# Side-chain swaps in a minibinder against a Bosea anti-sigma factor

The target was an anti-sigma factor, or possibly one domain of it, from an unclassified Bosea.

Target sequence: MTGSARDTLLARDLLSAHLRSLQQESPIQVASSDAHTVKPWFAGKVDFSPEVRDLAAQGYPLLGGRLDTIAGRRVGVLVYKRRLHLINVFAWASDAPDTAPALTKRNGYNLLSWTRGGVVYTAVSDLDGDELKQLSQML

Starting binder sequence: PPPRYSLLLLRVLLPIDEAELRQIRERLAAGDLSPRERAEDEKLERELEAAIARTRQQIAEQQ

The predicted pose of the binder on its target:
Amino acid sequence: MTGSARDTLLARDLLSAHLRSLQQESPIQVASSDAHTVKPWFAGKVDFSPEVRDLAAQGYPLLGGRLDTIAGRRVGVLVYKRRLHLINVFAWASDAPDTAPALTKRNGYNLLSWTRGGVVYTAVSDLDGDELKQLSQML
Amino acid sequence: PPPRYSLLLLRVLLPIDEAELRQIRERLAAGDLSPRERAEDEKLERELEAAIARTRQQIAEQQ
């Protein structure tokens, strides 16, 4: 079951990147001062166009975006906030078909993965899993 | 201890936290919260006040 072993290693890498971002001076490299700043900032830096929406009116303000490395590949990251929780939404291009969100729990953190429009998203946070699912439905 | 944040992050966080604090204070003033909801909002109010104060302090230190 190579998919399951790869998923386990991927989850470890995503969680490690999330935890590392909490200890740094900033989890963002581009600020979400307006929504059209973050999406075009990714142009030329990643090989896909992530869905970028400021969801502040729904209680999930977008802080900004950054680049990161997951399993040796460059990925985009959208950084949201819910109450006092930071949410990293890792995003990369994929040939996989669209999937419903799938939740995994690891070391007190929730990892929620879905594929939509040729992009894999994984939201990582210590936020409640149902609230992470709400975010995924609004992106 | 929480990290020393960059000006980039601090300038994004401050208006977000201030807006949320304003909304919490409006809910508390409206008077239609259950005792549990009120206690939760009062706790979040205190936490946001502390976070805003720290954010303002860090901005001042970096200018």

Every structure and binding effect described here came from a model's prediction of the interface, and none was measured.

## The edges of the interface

For the binder carrying I16D, predicted association with the target was less favorable than for the starting design, which remained the baseline. I16, in the binder's first helix, had rested against target P61, and with aspartate there the model could not place the binder reliably. A negative charge may be poorly suited to this nonpolar spot.

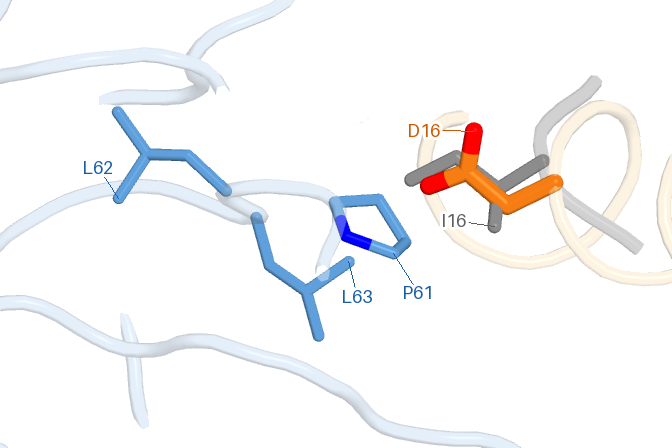
I16D near target P61, L62 and L63, with the old side chain in gray, the new one in orange and target residues in blue. Here and below, any dashes link polar atoms that lie close in one sampled model; the text counts only contacts that most of the models share.

Relative to the baseline, Y5H kept predicted affinity about level and was not carried forward. In the binder's N-terminal loop, Y5 lay against target E25, whereas histidine only grazed Q24 and E25. A smaller polar ring seemed an adequate substitute beside this polar target loop.

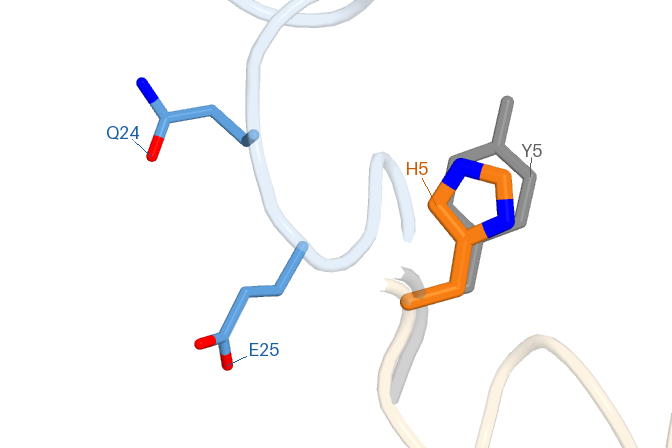
Y5H beside target Q24 and E25.

The predicted binding outlook for Y5L was negative. The tyrosine's contact with target E25 gave way to an uncertain binding mode. Since histidine was tolerated, the position may prefer a flat ring or a polar group, and leucine offers neither.

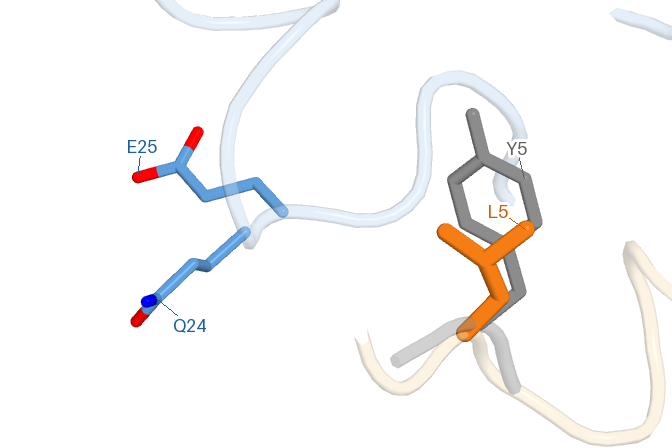
Y5L near target Q24 and E25.

Were the binder to take on I24V, the expected result would be essentially no change in binding. Neither side chain at this first-helix position touched the target consistently, so removing a methyl group had little to disturb there. I24 stayed.

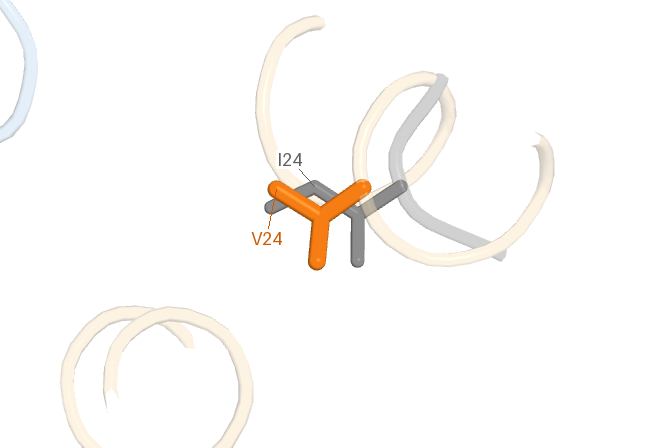
I24V, with no target residue close enough to draw.

With E47F, the modelled association was disfavored relative to the baseline. E47, in the binder's second helix, had leaned on target L84, but the variant had no dependable placement. Although phenylalanine might seem a natural partner for leucine, its rigid ring may have fit worse than flexible glutamate, whose carbon stem can touch L84 while its charge stays in water.

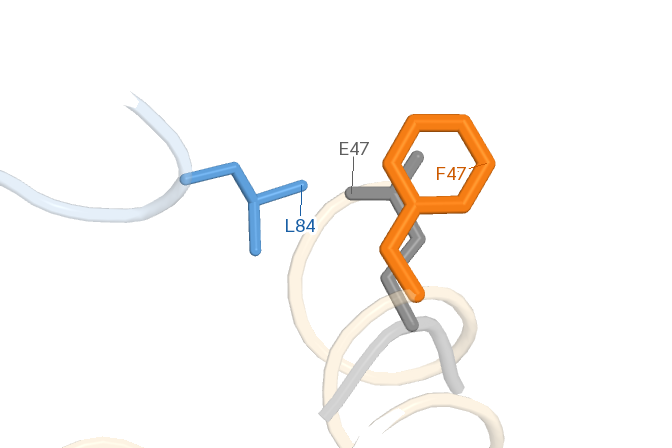
E47F next to target L84.

The swap P3V left computed affinity close to the baseline and was set aside. Proline and valine both met target Q23 from the binder's N-terminal loop, suggesting that either compact nonpolar side chain could serve.

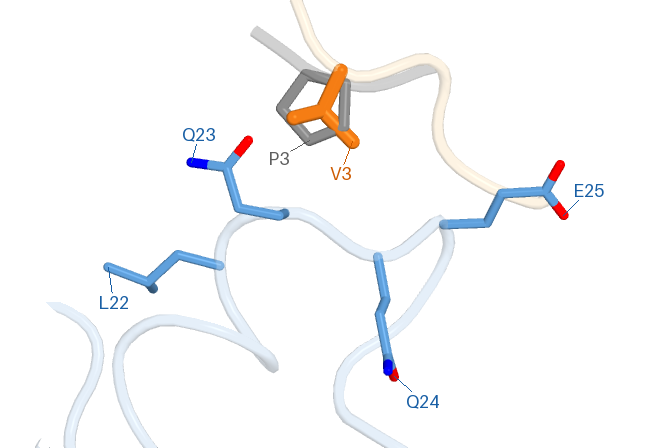
P3V alongside target L22, Q23, Q24 and E25.

## The first helix and the loop leading into it

For V12P, the predicted binding outlook was positive, and this variant became the baseline. V12, in the first helix, had touched target A31 and L63, while proline kept only A31. Elsewhere, binder E20 reached target R83, L9 lost target S26, and L13 lost target L63. Proline lacks a backbone NH and often bends a helix, so it may have reseated this one, though the contacts alone do not explain the gain.

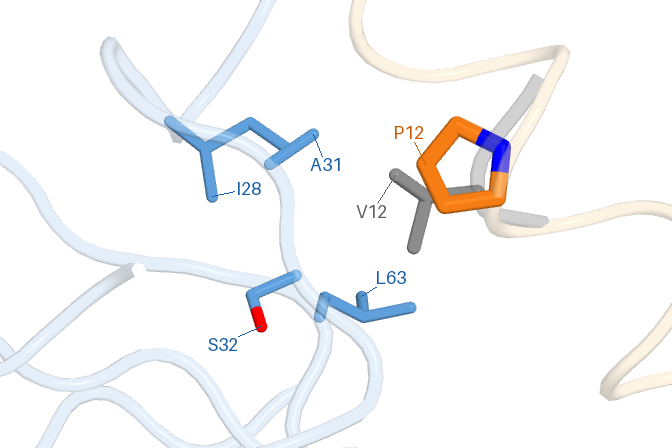
V12P among target I28, A31, S32 and L63.

Adding L13V to the new baseline was predicted to bring a loss of binding. Leucine at this first-helix position lay against target K81. Valine touched both K81 and L63, and binder Y5 gained a hydrogen bond to the backbone of target L22. The added contacts do not account for the loss, but valine is shorter and less suited to helices, which may have mattered.

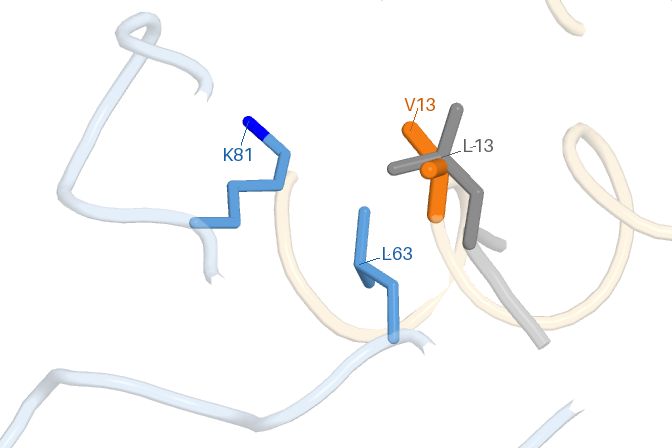
L13V with target L63 and K81.

For the binder carrying L13F, predicted association was strongly disfavored. Where leucine had met target K81, phenylalanine left the model unsure how the proteins fit together. With both a smaller and a larger residue faring worse, this site appeared to suit leucine's particular size and shape.

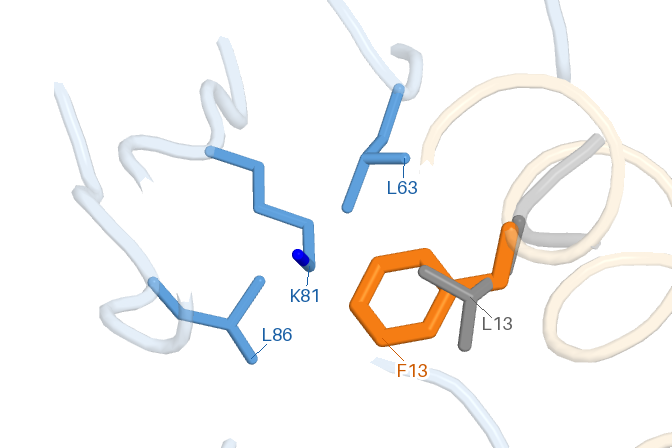
L13F laid onto the earlier design's pose, near target L63, K81 and L86.

Against the same baseline, L8M sharply lowered predicted affinity. L8, early in the first helix, had nestled against target I28, Q29 and A31, and no trustworthy complex emerged with methionine. Both residues are hydrophobic, so the branched shape of leucine probably filled this patch better than a slender, flexible chain could.

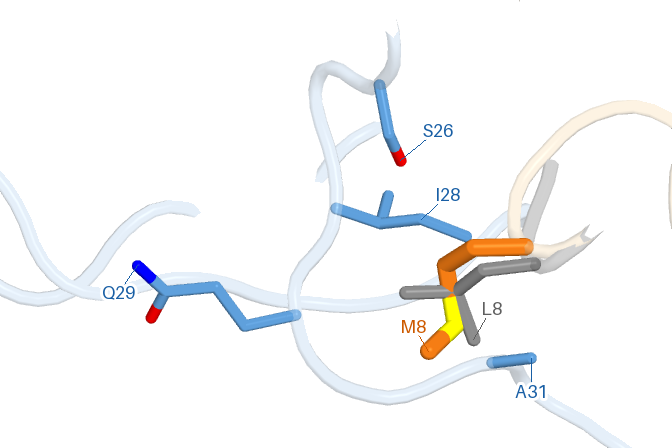
L8M near target S26, I28, Q29 and A31.

The computed binding outlook for S6D was strongly negative. S6, in the loop just before the first helix, had formed a backbone-to-backbone hydrogen bond with target E25, and the variant could not be docked with any certainty. Aspartate has the same backbone groups, but its charge may have repelled E25 and disrupted the pairing.

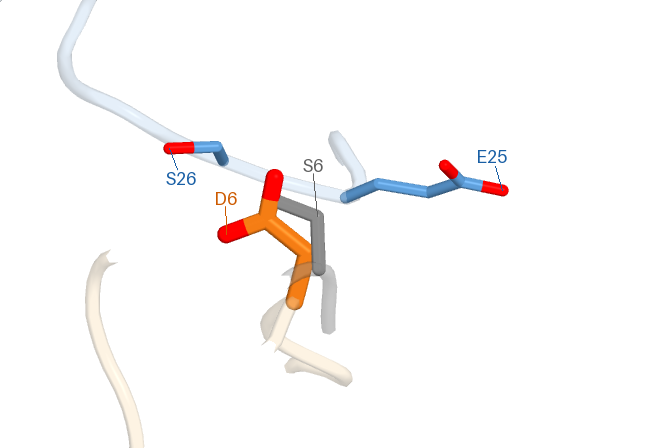
S6D beside target E25 and S26.

Were the binder to take on L9F, the expected result would be improved binding, and the swap joined V12P in the baseline. Leucine at this first-helix position had been touching only target P27. Phenylalanine spread across S26, P27, I28 and L63, and binder I16 also came against L63. The broad ring seemed to fill a largely nonpolar space between the target's loop and strand that leucine had left partly empty.

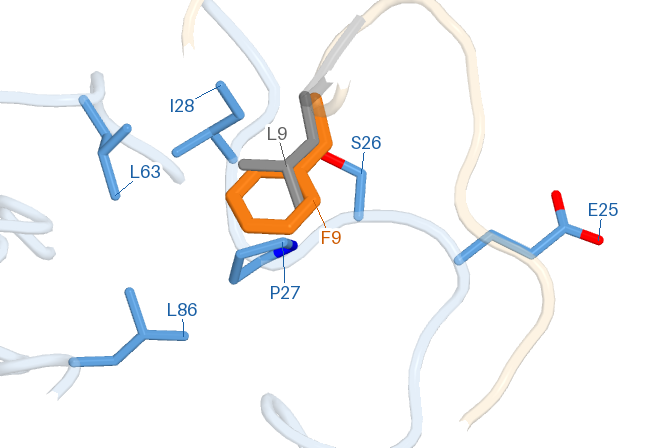
L9F among target E25, S26, P27, I28, L63 and L86.

## The second helix and the flanks of the site

With T55S, the modelled association was favored over the baseline, so this swap was kept too. Neither threonine nor serine at this second-helix position made lasting contact with the target. The contacts therefore offer no explanation, and an effect on the binder's own fold is only a possibility.

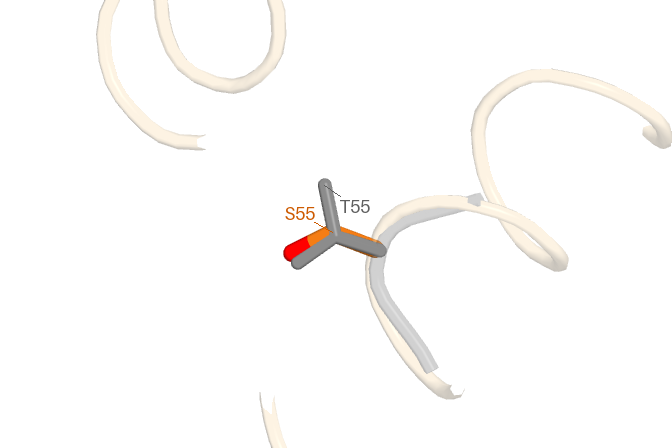
T55S, with no target residue near enough to show.

The swap R4Q held predicted affinity at about the baseline and was not adopted. Arginine and glutamine in the N-terminal loop each just brushed target E25, and binder P3 lost its contact with target L22. The positive charge apparently contributed little, despite the acidic neighbor.

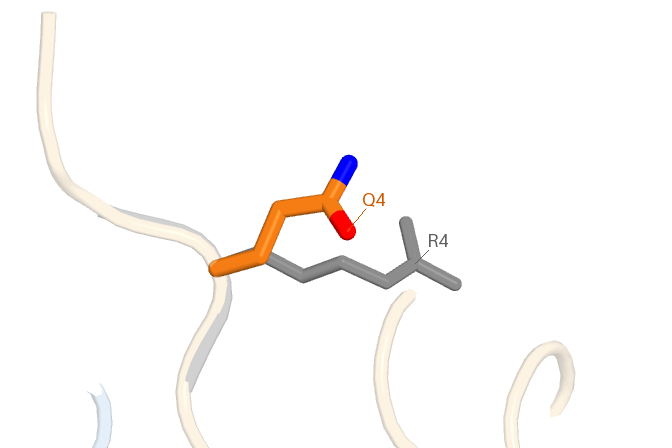
R4Q, with no target residue within drawing range.

For I16S, the predicted binding outlook was positive, and it entered the baseline. Isoleucine in the first helix had by then been touching target P61 and L63. Serine retained only P61, and binder L13 also lost contact with L63, so added packing cannot explain the gain. Read alongside I16D, this suggested that a small neutral residue suited the site better than a charged one, although the two swaps were made on different baselines.

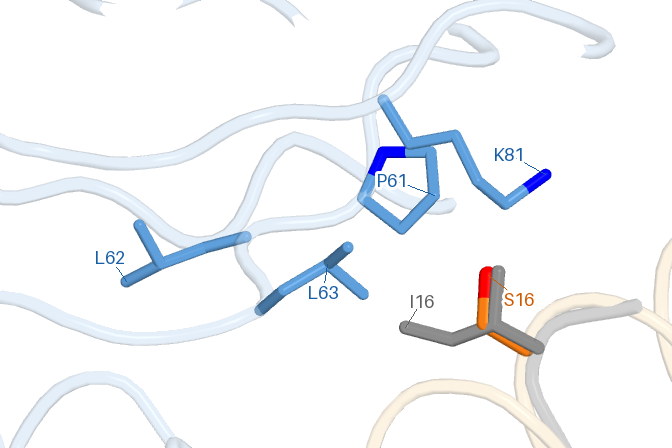
I16S near target P61, L62, L63 and K81.

Adding L48F was expected to leave binding much the same, and leucine was retained. In the second helix, L48 rested on target L84, while phenylalanine reached R83 as well. Binder S16 gained a hydrogen bond to target K81 but left P61, and binder L44 lost L84. These gains and losses may have canceled out.

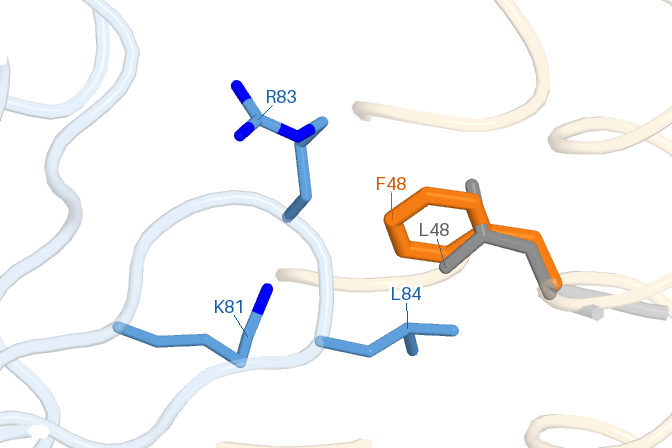
L48F with target K81, R83 and L84.

## The interface as a whole

The best design carried L9F+V12P+I16S+T55S. It was predicted to bind far better than the starting design, with a confidently modelled interface.

Final binder sequence: PPPRYSLLFLRPLLPSDEAELRQIRERLAAGDLSPRERAEDEKLERELEAAIARSRQQIAEQQ

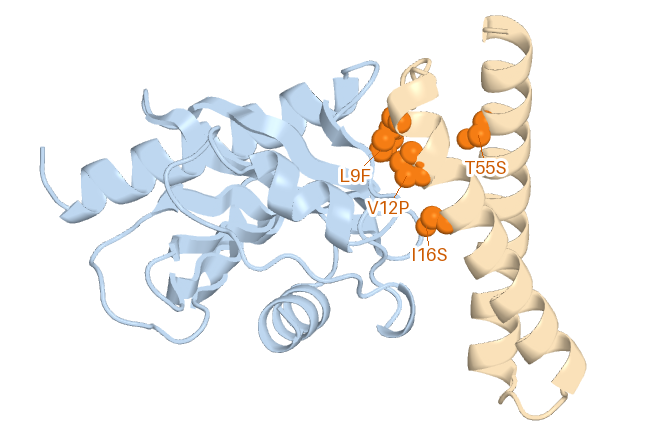
The whole final complex, with the target in pale blue, the binder in pale orange and the side chains that differ from the start as orange spheres.

The predictions favored a closely fitted hydrophobic face on the binder's first helix. That meant leucine at 8 against target I28 and Q29, phenylalanine at 9 across target S26, P27, I28, L63 and L86, proline at 12 against target A31 and L63, and leucine at 13 beside target K81. Small, neutral serine was preferred at 16, next to target P61.

Around that core, binder S6 paired with the backbone of target E25, and binder D17 and E20 formed salt bridges with target K81, though neither acid was varied. Binder L44, E47 and L48 gathered around target L84. Serine was favored at 55 for reasons the contacts did not reveal, while positions 3, 4, 24 and 48 tolerated the swaps tried.

The predictions argued against aspartate at binder positions 6 and 16, leucine in place of the polar ring at 5, methionine at 8, valine or phenylalanine at 13, and phenylalanine at 47. Extra aromatic bulk was favored only at 9, where the target appeared to have room for it.